Scientist: The target is a bacterial DUF721 domain-containing protein: MEPIAEIIRRVLSRKGLEKGIKEAEVLGKWPQIAGTVLANHAEAVAIEKGILFLRVMDSAWRNELSLLSEELIKKINDDFGEKRVNRIHLI

The starting antibody Fv is: VH: QVQLQQSGAELARPGASVKLSCKASGYTFTNFLMNWVKQRTGQGLEWIGEINVRIGLVYYNEKFKGKATLTADKSSSTAYMQLSSLTSEDSAVYFCTRNAKLEGGIPIPFGYWGQGTLVTVSA VL: QAVVTQESALTTSPGETVTLTCRSSTGAVTDRHYVNWVQEKPDHLFTGLIGGTSNRVPGVPARFSGSLIGDKAALTITGAQTEDEAIYFCALSRIFVLVFGGGTKLTVL

Predicted complex (target, then binder):
Amino acid sequence: MEPIAEIIRRVLSRKGLEKGIKEAEVLGKWPQIAGTVLANHAEAVAIEKGILFLRVMDSAWRNELSLLSEELIKKINDDFGEKRVNRIHLI
Amino acid sequence: QVQLQQSGAELARPGASVKLSCKASGYTFTNFLMNWVKQRTGQGLEWIGEINVRIGLVYYNEKFKGKATLTADKSSSTAYMQLSSLTSEDSAVYFCTRNAKLEGGIPIPFGYWGQGTLVTVSA
Amino acid sequence: QAVVTQESALTTSPGETVTLTCRSSTGAVTDRHYVNWVQEKPDHLFTGLIGGTSNRVPGVPARFSGSLIGDKAALTITGAQTEDEAIYFCALSRIFVLVFGGGTKLTVL
């Protein structure tokens, strides 16, 4: 597996040129999937190799997401009808 | 053309439960979030919770955990809220409200509203 | 828990500009609060107006605008009309909750 630091660097530098229909779909659906309160405090940045990158605005939500991540992953994958996300990484 | 038709008034005794419904029409039910809001006479509004009706993910106001249960039936385009262990403090008008959609943007959670359901809990 | 405070009542006249405010007990209101404005007319007729501080719900008249003024959120009605007589609620996004203000009764005489 590629080191997580390298994935993060690639994700953060991928402005505009590597956006695909799948990334646009996930990013566009994030507020709907997450709901208003979570989406106001966490921004979906990208999905890369099954890792969903969230930029989280405060420490309370970072702690809550660590507890909820497995349930959230399951609900996201069930909604897509396939395994799109296997891990959530908080930036 | 967004319409949210809520169920009729409920008269209940303390300790009972009621299940309120909110039937949606004029849009694709599973593409939007549904919120529930409480209004007591002469008092302001309280947010109860929000449900993603497609996947069943629910976020509750901590004050209403254990009191309210939000569910949805995709086949009938209907959202539900069950209130349990009723007391006089649960007497209020309850609203369902759908978000207004912003493309890729910040949710507007209270865009379109049902007509409200009066719940009266009498001793 | 945060208290969200609004003027209890304001009076205006047709054609005038009126501004309603929304204040938080925890500090300045910012774009991170994603302020919503909702209108209630008689018999529980609720209409969403504004979300995310300034974004109008589709179909809401342009005379309604939202902004931040100093440490408060504001709803401005430019050229008030008699049908704008209503109760106006703001709501703030907090960490785990959406919190409504107490509402402002706007009278248009």

Where do they meet?

Colleague: On a mostly helical surface. VH covers target Pro31 to Val37, plus Lys75 and Asp79, while VL meets Val37, Asn40, Met57 and the region around Trp61. Antibody residues carry VH or VL and are numbered sequentially along each chain; unlabelled residues are the target's. All structures and binding effects here are computed, presumably reasonable guesses rather than measurements.

Scientist: What comes of VH arginine 54 to lysine, VH leucine 57 to phenylalanine and VL phenylalanine 96 to leucine?

Colleague: A predicted gain, making this the baseline. In CDR-H2, VH Lys54 keeps the Asp79 salt bridge, and VH Phe57 reaches beyond Lys75 to Leu38, Glu71 and Leu72. VL Leu96 in CDR-L3 loses Ala60, while VH Tyr59 picks up Val37 and Glu64. The new ring plausibly suits the nonpolar leucines, but no substitution is isolated.

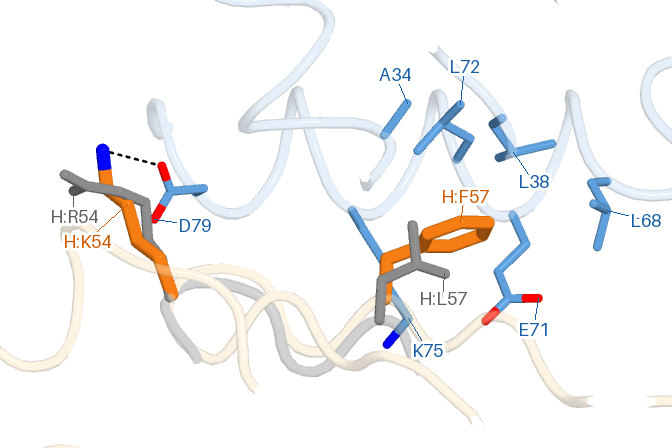
VH leucine 57 to phenylalanine and arginine 54 to lysine near Leu38, Leu72 and Asp79, with old side chains gray, new ones orange and target residues blue. Throughout, dashed lines are the polar contacts of just the one model drawn; the text counts only contacts that most of the models share.

Scientist: And VH glutamate 50 to asparagine with VH isoleucine 55 to tyrosine?

Colleague: A large predicted loss, with no reliable placement. In the baseline, VH Glu50 hydrogen-bonds to Thr36's backbone and side chain, and VH Ile55 lies against Lys75 and Asp79. Losing the carboxylate or adding bulk could be responsible.

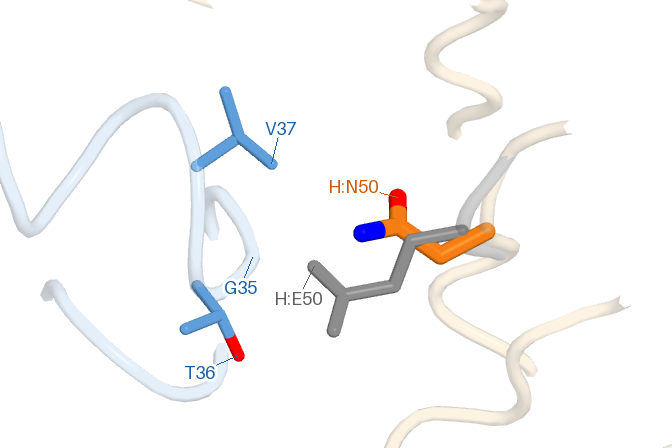
VH glutamate 50 to asparagine, overlaid on the earlier pose beside Gly35, Thr36 and Val37.

Scientist: What about VH lysine 101 to valine and VL leucine 96 to tyrosine?

Colleague: The modelled interface improves, and both carry forward. VL Tyr96 keeps Trp61 and Glu64 and hydrogen-bonds to Ala60's backbone, which a leucine side chain cannot do. Neighbouring VL Ile95 gains backbone bonds to His41 and Trp61. VH Val101 in CDR-H3 only grazes Gln32, where lysine had no stable contact, so tyrosine seems the likelier contributor.

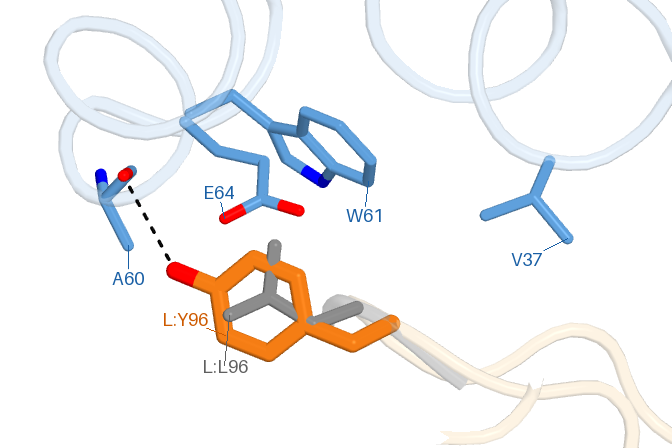
VL leucine 96 to tyrosine beside Ala60, Trp61 and Glu64.

Scientist: How do VH phenylalanine 32 to tyrosine and VL tyrosine 34 to histidine fare?

Colleague: The predicted effect is about neutral, so the baseline stays. Either CDR-H1 ring just brushes Gln32, and either CDR-L1 ring rests on Asn40. VL Arg32 loses its Met57 packing without evident cost.

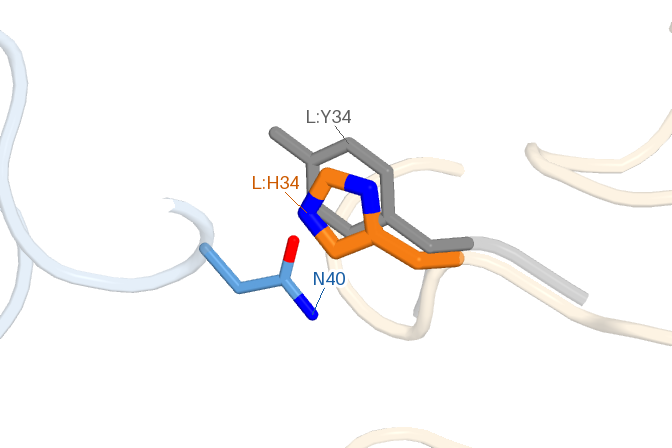
VL tyrosine 34 to histidine beside Asn40.

Scientist: And VH asparagine 52 to glutamine with VH glycine 56 to proline?

Colleague: This variant is predicted to bind far worse, and its pose is uncertain. VH Asn52 bonds to the backbone of Gln32 and Ile33, while VH Gly56 skims Lys75. A longer amide may overshoot, or proline may distort CDR-H2.

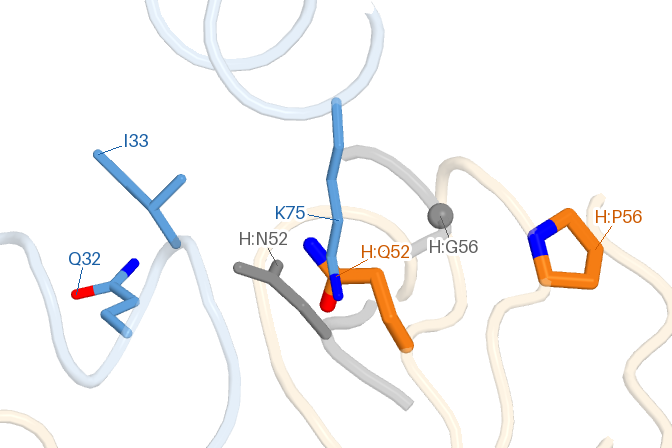
VH asparagine 52 to glutamine and glycine 56 to proline near Gln32, Ile33 and Lys75.

Scientist: What follows from VH asparagine 31 to alanine, VH valine 101 to asparagine and VL arginine 32 to threonine?

Colleague: The modelled interface deteriorates sharply. VH Ala31 loses a backbone bond to Gln32, although VH Asn101 gains a bond to that residue. The shorter VL Thr32 leaves Met57 and only grazes His41. These modest changes hardly explain so large a loss.

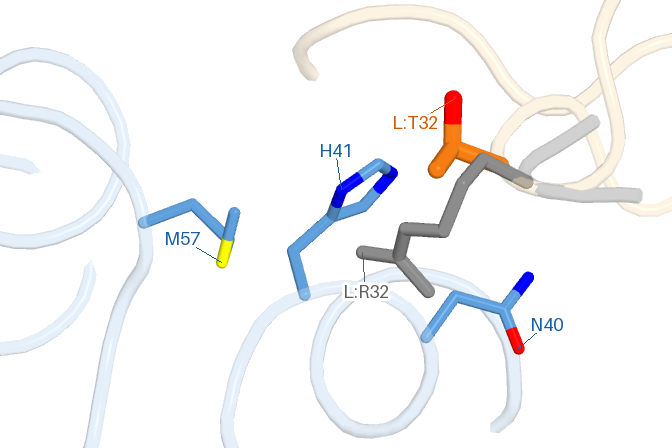
VL arginine 32 to threonine near Asn40, His41 and Met57.

Scientist: And VH isoleucine 55 to methionine, VH proline 109 to histidine and VL leucine 98 to lysine?

Colleague: The predicted effect is strongly negative, leaving no dependable pose. In the baseline, VH Ile55 meets Lys75 and Asp79, VH Pro109 meets Thr36, and VL Leu98 meets Val37. A charge beside nonpolar Val37 may be costly, though either other substitution could disturb the fit.

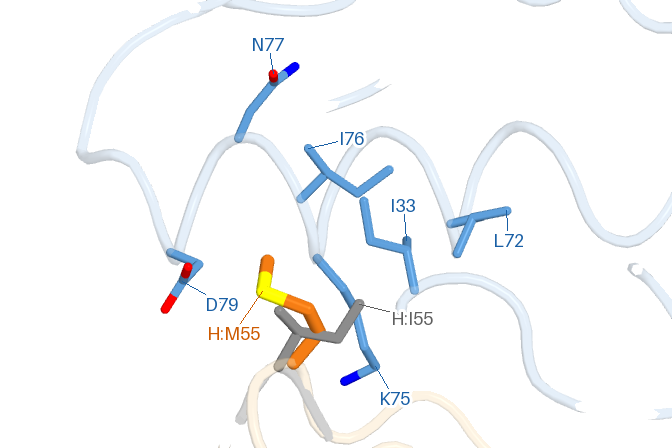
VH isoleucine 55 to methionine, overlaid on the earlier pose near Ile33, Lys75 and Asp79.

Scientist: What about VH isoleucine 55 to phenylalanine with VL arginine 94 to lysine?

Colleague: A large predicted loss, again without a trustworthy pose. VL Arg94 bonds to His41 through its own backbone, which lysine could also do. That casts suspicion on the ring, which may crowd the helix carrying Lys75 and Asp79.

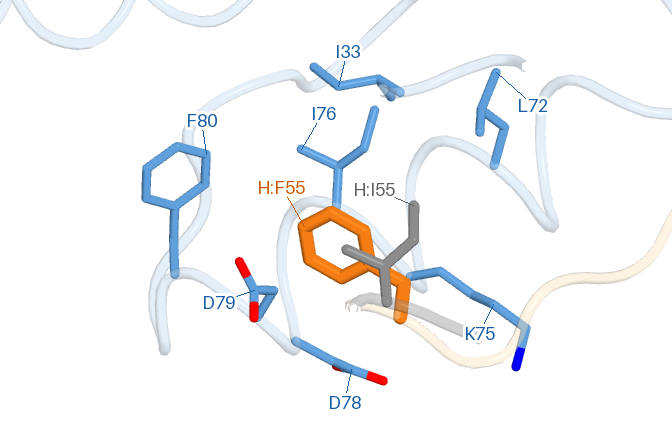
VH isoleucine 55 to phenylalanine, superimposed on the earlier pose near Ile33, Lys75 and Asp79.

Scientist: And VH asparagine 52 to serine with VL tyrosine 34 to arginine?

Colleague: This variant is predicted to bind better and becomes the baseline. VH Ser52 keeps both bonds to the Gln32 and Ile33 backbone, and VL Arg34 still meets Asn40. VH Lys54 and VH Ile55 now reach Ile33, perhaps because serine takes less room. The gain comes despite VH Asn31 losing its Gln32 bond, and VH Tyr59 and VL Arg32 loosening from Leu38 and Met57 respectively.

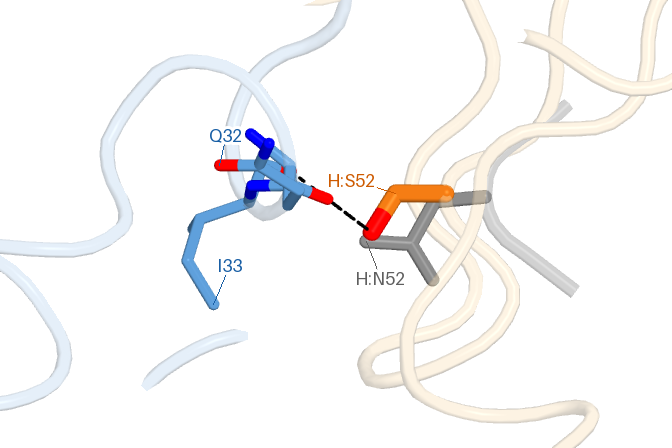
VH asparagine 52 to serine beside Gln32 and Ile33.

Scientist: How about VL arginine 32 to asparagine and VL isoleucine 95 to valine?

Colleague: The predicted effect is negative. VL Arg32's faint contacts with Asn40, His41, Met57 and Asp58 disappear, as do VL Ile95's backbone bonds to His41 and Trp61. Valine offers the same backbone groups, so the loop may have shifted.

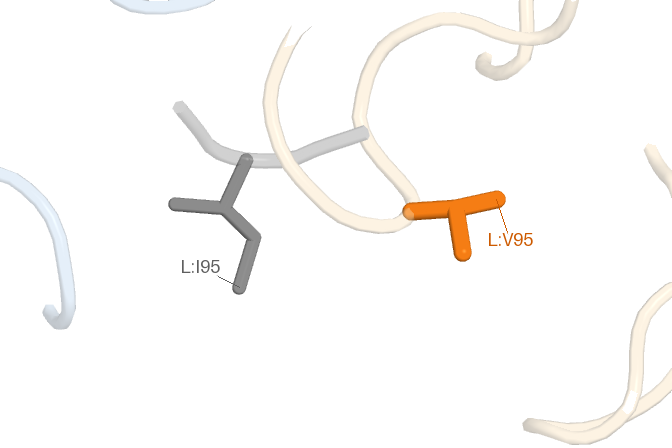
VL isoleucine 95 to valine, with the old binder overlaid on the new pose and no target residue close enough to draw.

Scientist: And VH glutamate 50 to histidine with VH glycine 105 to asparagine?

Colleague: A large predicted loss, with the placement unresolved. Histidine replaces the carboxylate holding Thr36, and asparagine replaces a CDR-H3 glycine whose backbone bonds to Gln32. Both variants lacking VH Glu50 fare badly, suggesting that its hydrogen bonds matter, though neither isolates it.

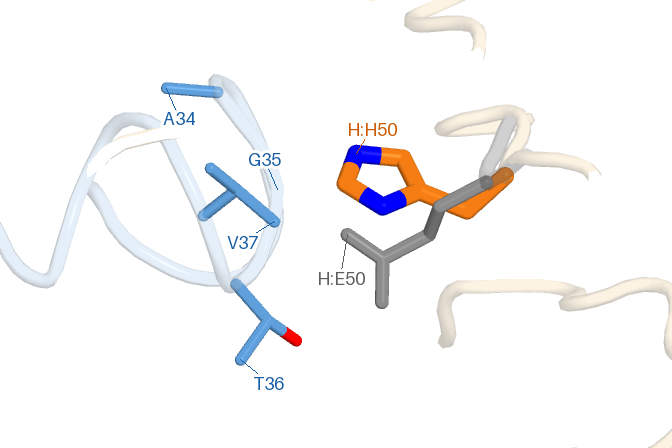
VH glutamate 50 to histidine, overlaid on the earlier pose near Gly35 and Thr36.

Scientist: What about VH leucine 33 to phenylalanine, VH phenylalanine 57 to proline and VH glycine 105 to proline?

Colleague: The modelled interface deteriorates greatly. VH Pro57 keeps Leu68 but loses Leu38, Glu71 and Leu72. VH Pro105 loses the Gln32 bond, and VH Ser52 and VH Tyr59 lose bonds to Gln32 and Glu64 respectively. New contacts, including VH Phe33 with Thr36, apparently cannot compensate.

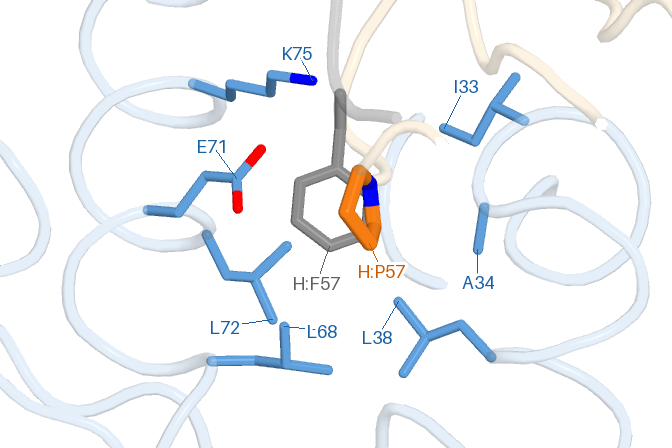
VH phenylalanine 57 to proline near Leu38, Leu68, Glu71 and Leu72.

Scientist: And VH asparagine 31 to aspartate, VH proline 107 to isoleucine and VL tyrosine 96 to valine?

Colleague: It is predicted to bind worse. VH Asp31 stays peripheral, and VH Ile107 adds Thr36 to its Pro31 contact as VH Pro109 lets go of Thr36. VL Val96 loses the Ala60 bond and scarcely reaches Trp61 or Glu64, while VL Leu98 slips off Val37. Valine is probably too short to replace the ring.

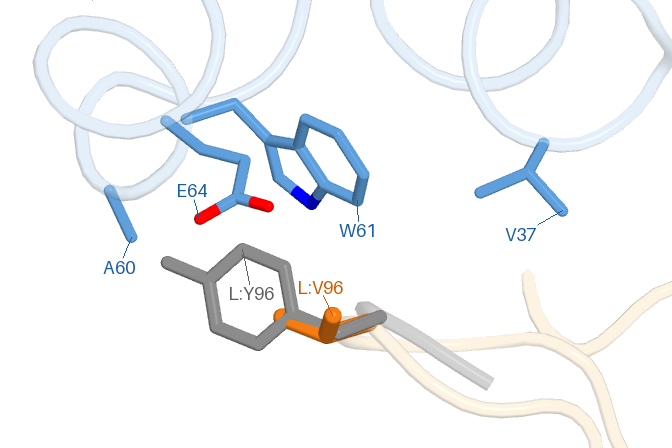
VL tyrosine 96 to valine near Val37, Ala60, Trp61 and Glu64.

Scientist: What do VH asparagine 31 to threonine and VH tyrosine 59 to arginine give?

Colleague: A predicted loss. VH Thr31 still only brushes Lys29 and Gln32. VH Arg59 forms a salt bridge with Glu64 and keeps Leu68, but gives up Val37 and Trp61, and VH Phe57 loses Leu38. Aromatic packing seems worth more here than a charge pair, even with added VL contacts to Met57 and Ala60.

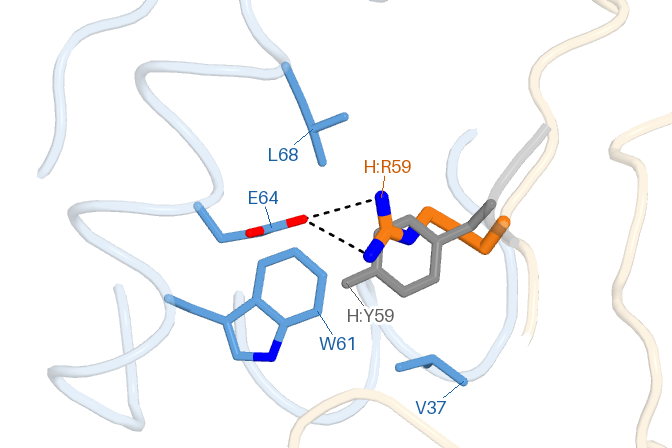
VH tyrosine 59 to arginine among Val37, Trp61, Glu64 and Leu68.

Scientist: And VH glycine 105 to glutamine, VL isoleucine 95 to valine and VL leucine 98 to valine?

Colleague: Predicted binding is essentially unchanged, and the baseline stands. VH Gln105 loses Gln32 and VL Val98 loosens from Val37, perhaps offset by VL Tyr96 settling against Ala60. VL Val95 keeps both backbone bonds this time, so valine alone need not break them.

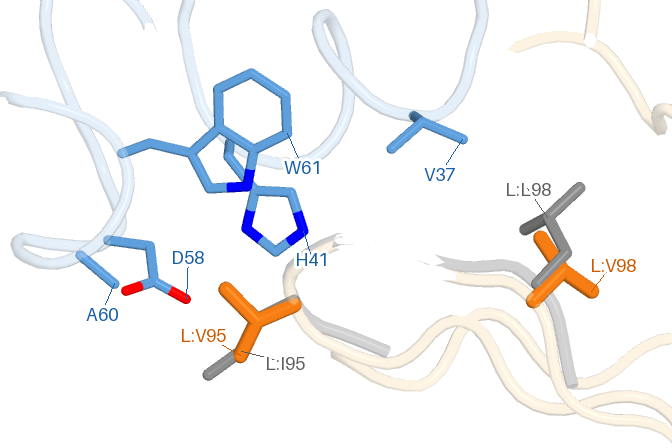
VL isoleucine 95 to valine and leucine 98 to valine near Val37, His41 and Trp61.

Scientist: What about VH serine 52 to asparagine, VH lysine 54 to glutamate and VL arginine 34 to glutamate?

Colleague: The predicted effect is strongly negative, with no convincing pose. VH Asn52 is tolerated in earlier baselines, which points to the charge reversals. VH Glu54 would probably repel Asp79, lysine's salt-bridge partner; the effect of VL Glu34 beside Asn40 is less clear.

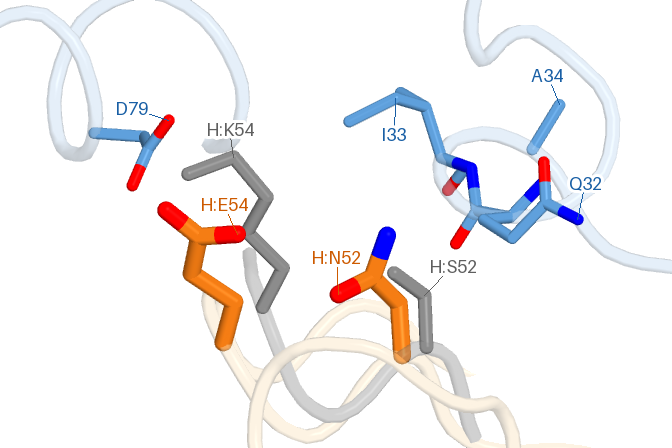
VH lysine 54 to glutamate and serine 52 to asparagine, overlaid on the earlier pose near Gln32, Ile33 and Asp79.

Scientist: Which design comes out best?

Colleague: The one carrying VH Ser52, Lys54, Phe57 and Val101 with VL Arg34 and Tyr96. Its interface is confidently modelled, and it is predicted to bind far better than the start: VH: QVQLQQSGAELARPGASVKLSCKASGYTFTNFLMNWVKQRTGQGLEWIGEISVKIGFVYYNEKFKGKATLTADKSSSTAYMQLSSLTSEDSAVYFCTRNAVLEGGIPIPFGYWGQGTLVTVSA VL: QAVVTQESALTTSPGETVTLTCRSSTGAVTDRHRVNWVQEKPDHLFTGLIGGTSNRVPGVPARFSGSLIGDKAALTITGAQTEDEAIYFCALSRIYVLVFGGGTKLTVL

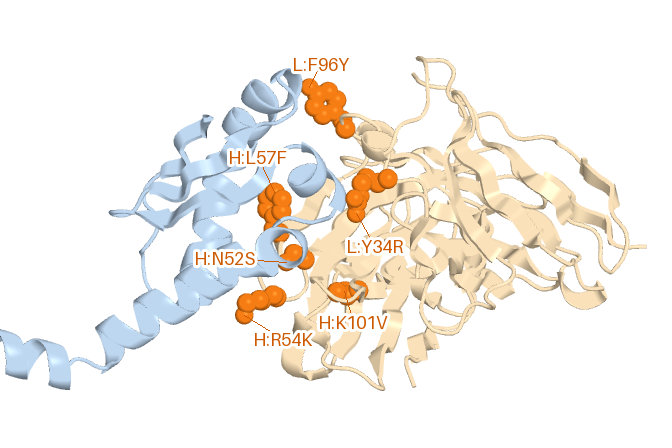
The final complex, with the target pale blue, the binder pale orange and side chains that differ from the start as orange spheres.

Scientist: So what does this target want from a binder?

Colleague: The predictions favor a closely fitted CDR-H2: glutamate at VH 50 for Thr36, a small polar residue at VH 52 for the Gln32 and Ile33 backbone, a positive charge at VH 54 for Asp79, and isoleucine at VH 55. They favor aromatic rings at VH 57 over Leu38, Leu68 and Leu72, and at VH 59 and VL 96 against Trp61, where tyrosines also supply hydrogen bonds. The CDR-L3 backbone should stay within reach of His41 and Trp61, with a nonpolar VL 98 beside Val37.

They disfavor replacing VH Glu50, rings at VH 55, prolines at VH 56 or 57, a negative charge facing Asp79, and removing the tyrosines beside Trp61. Every variant combines substitutions, so each single-position preference remains an inference.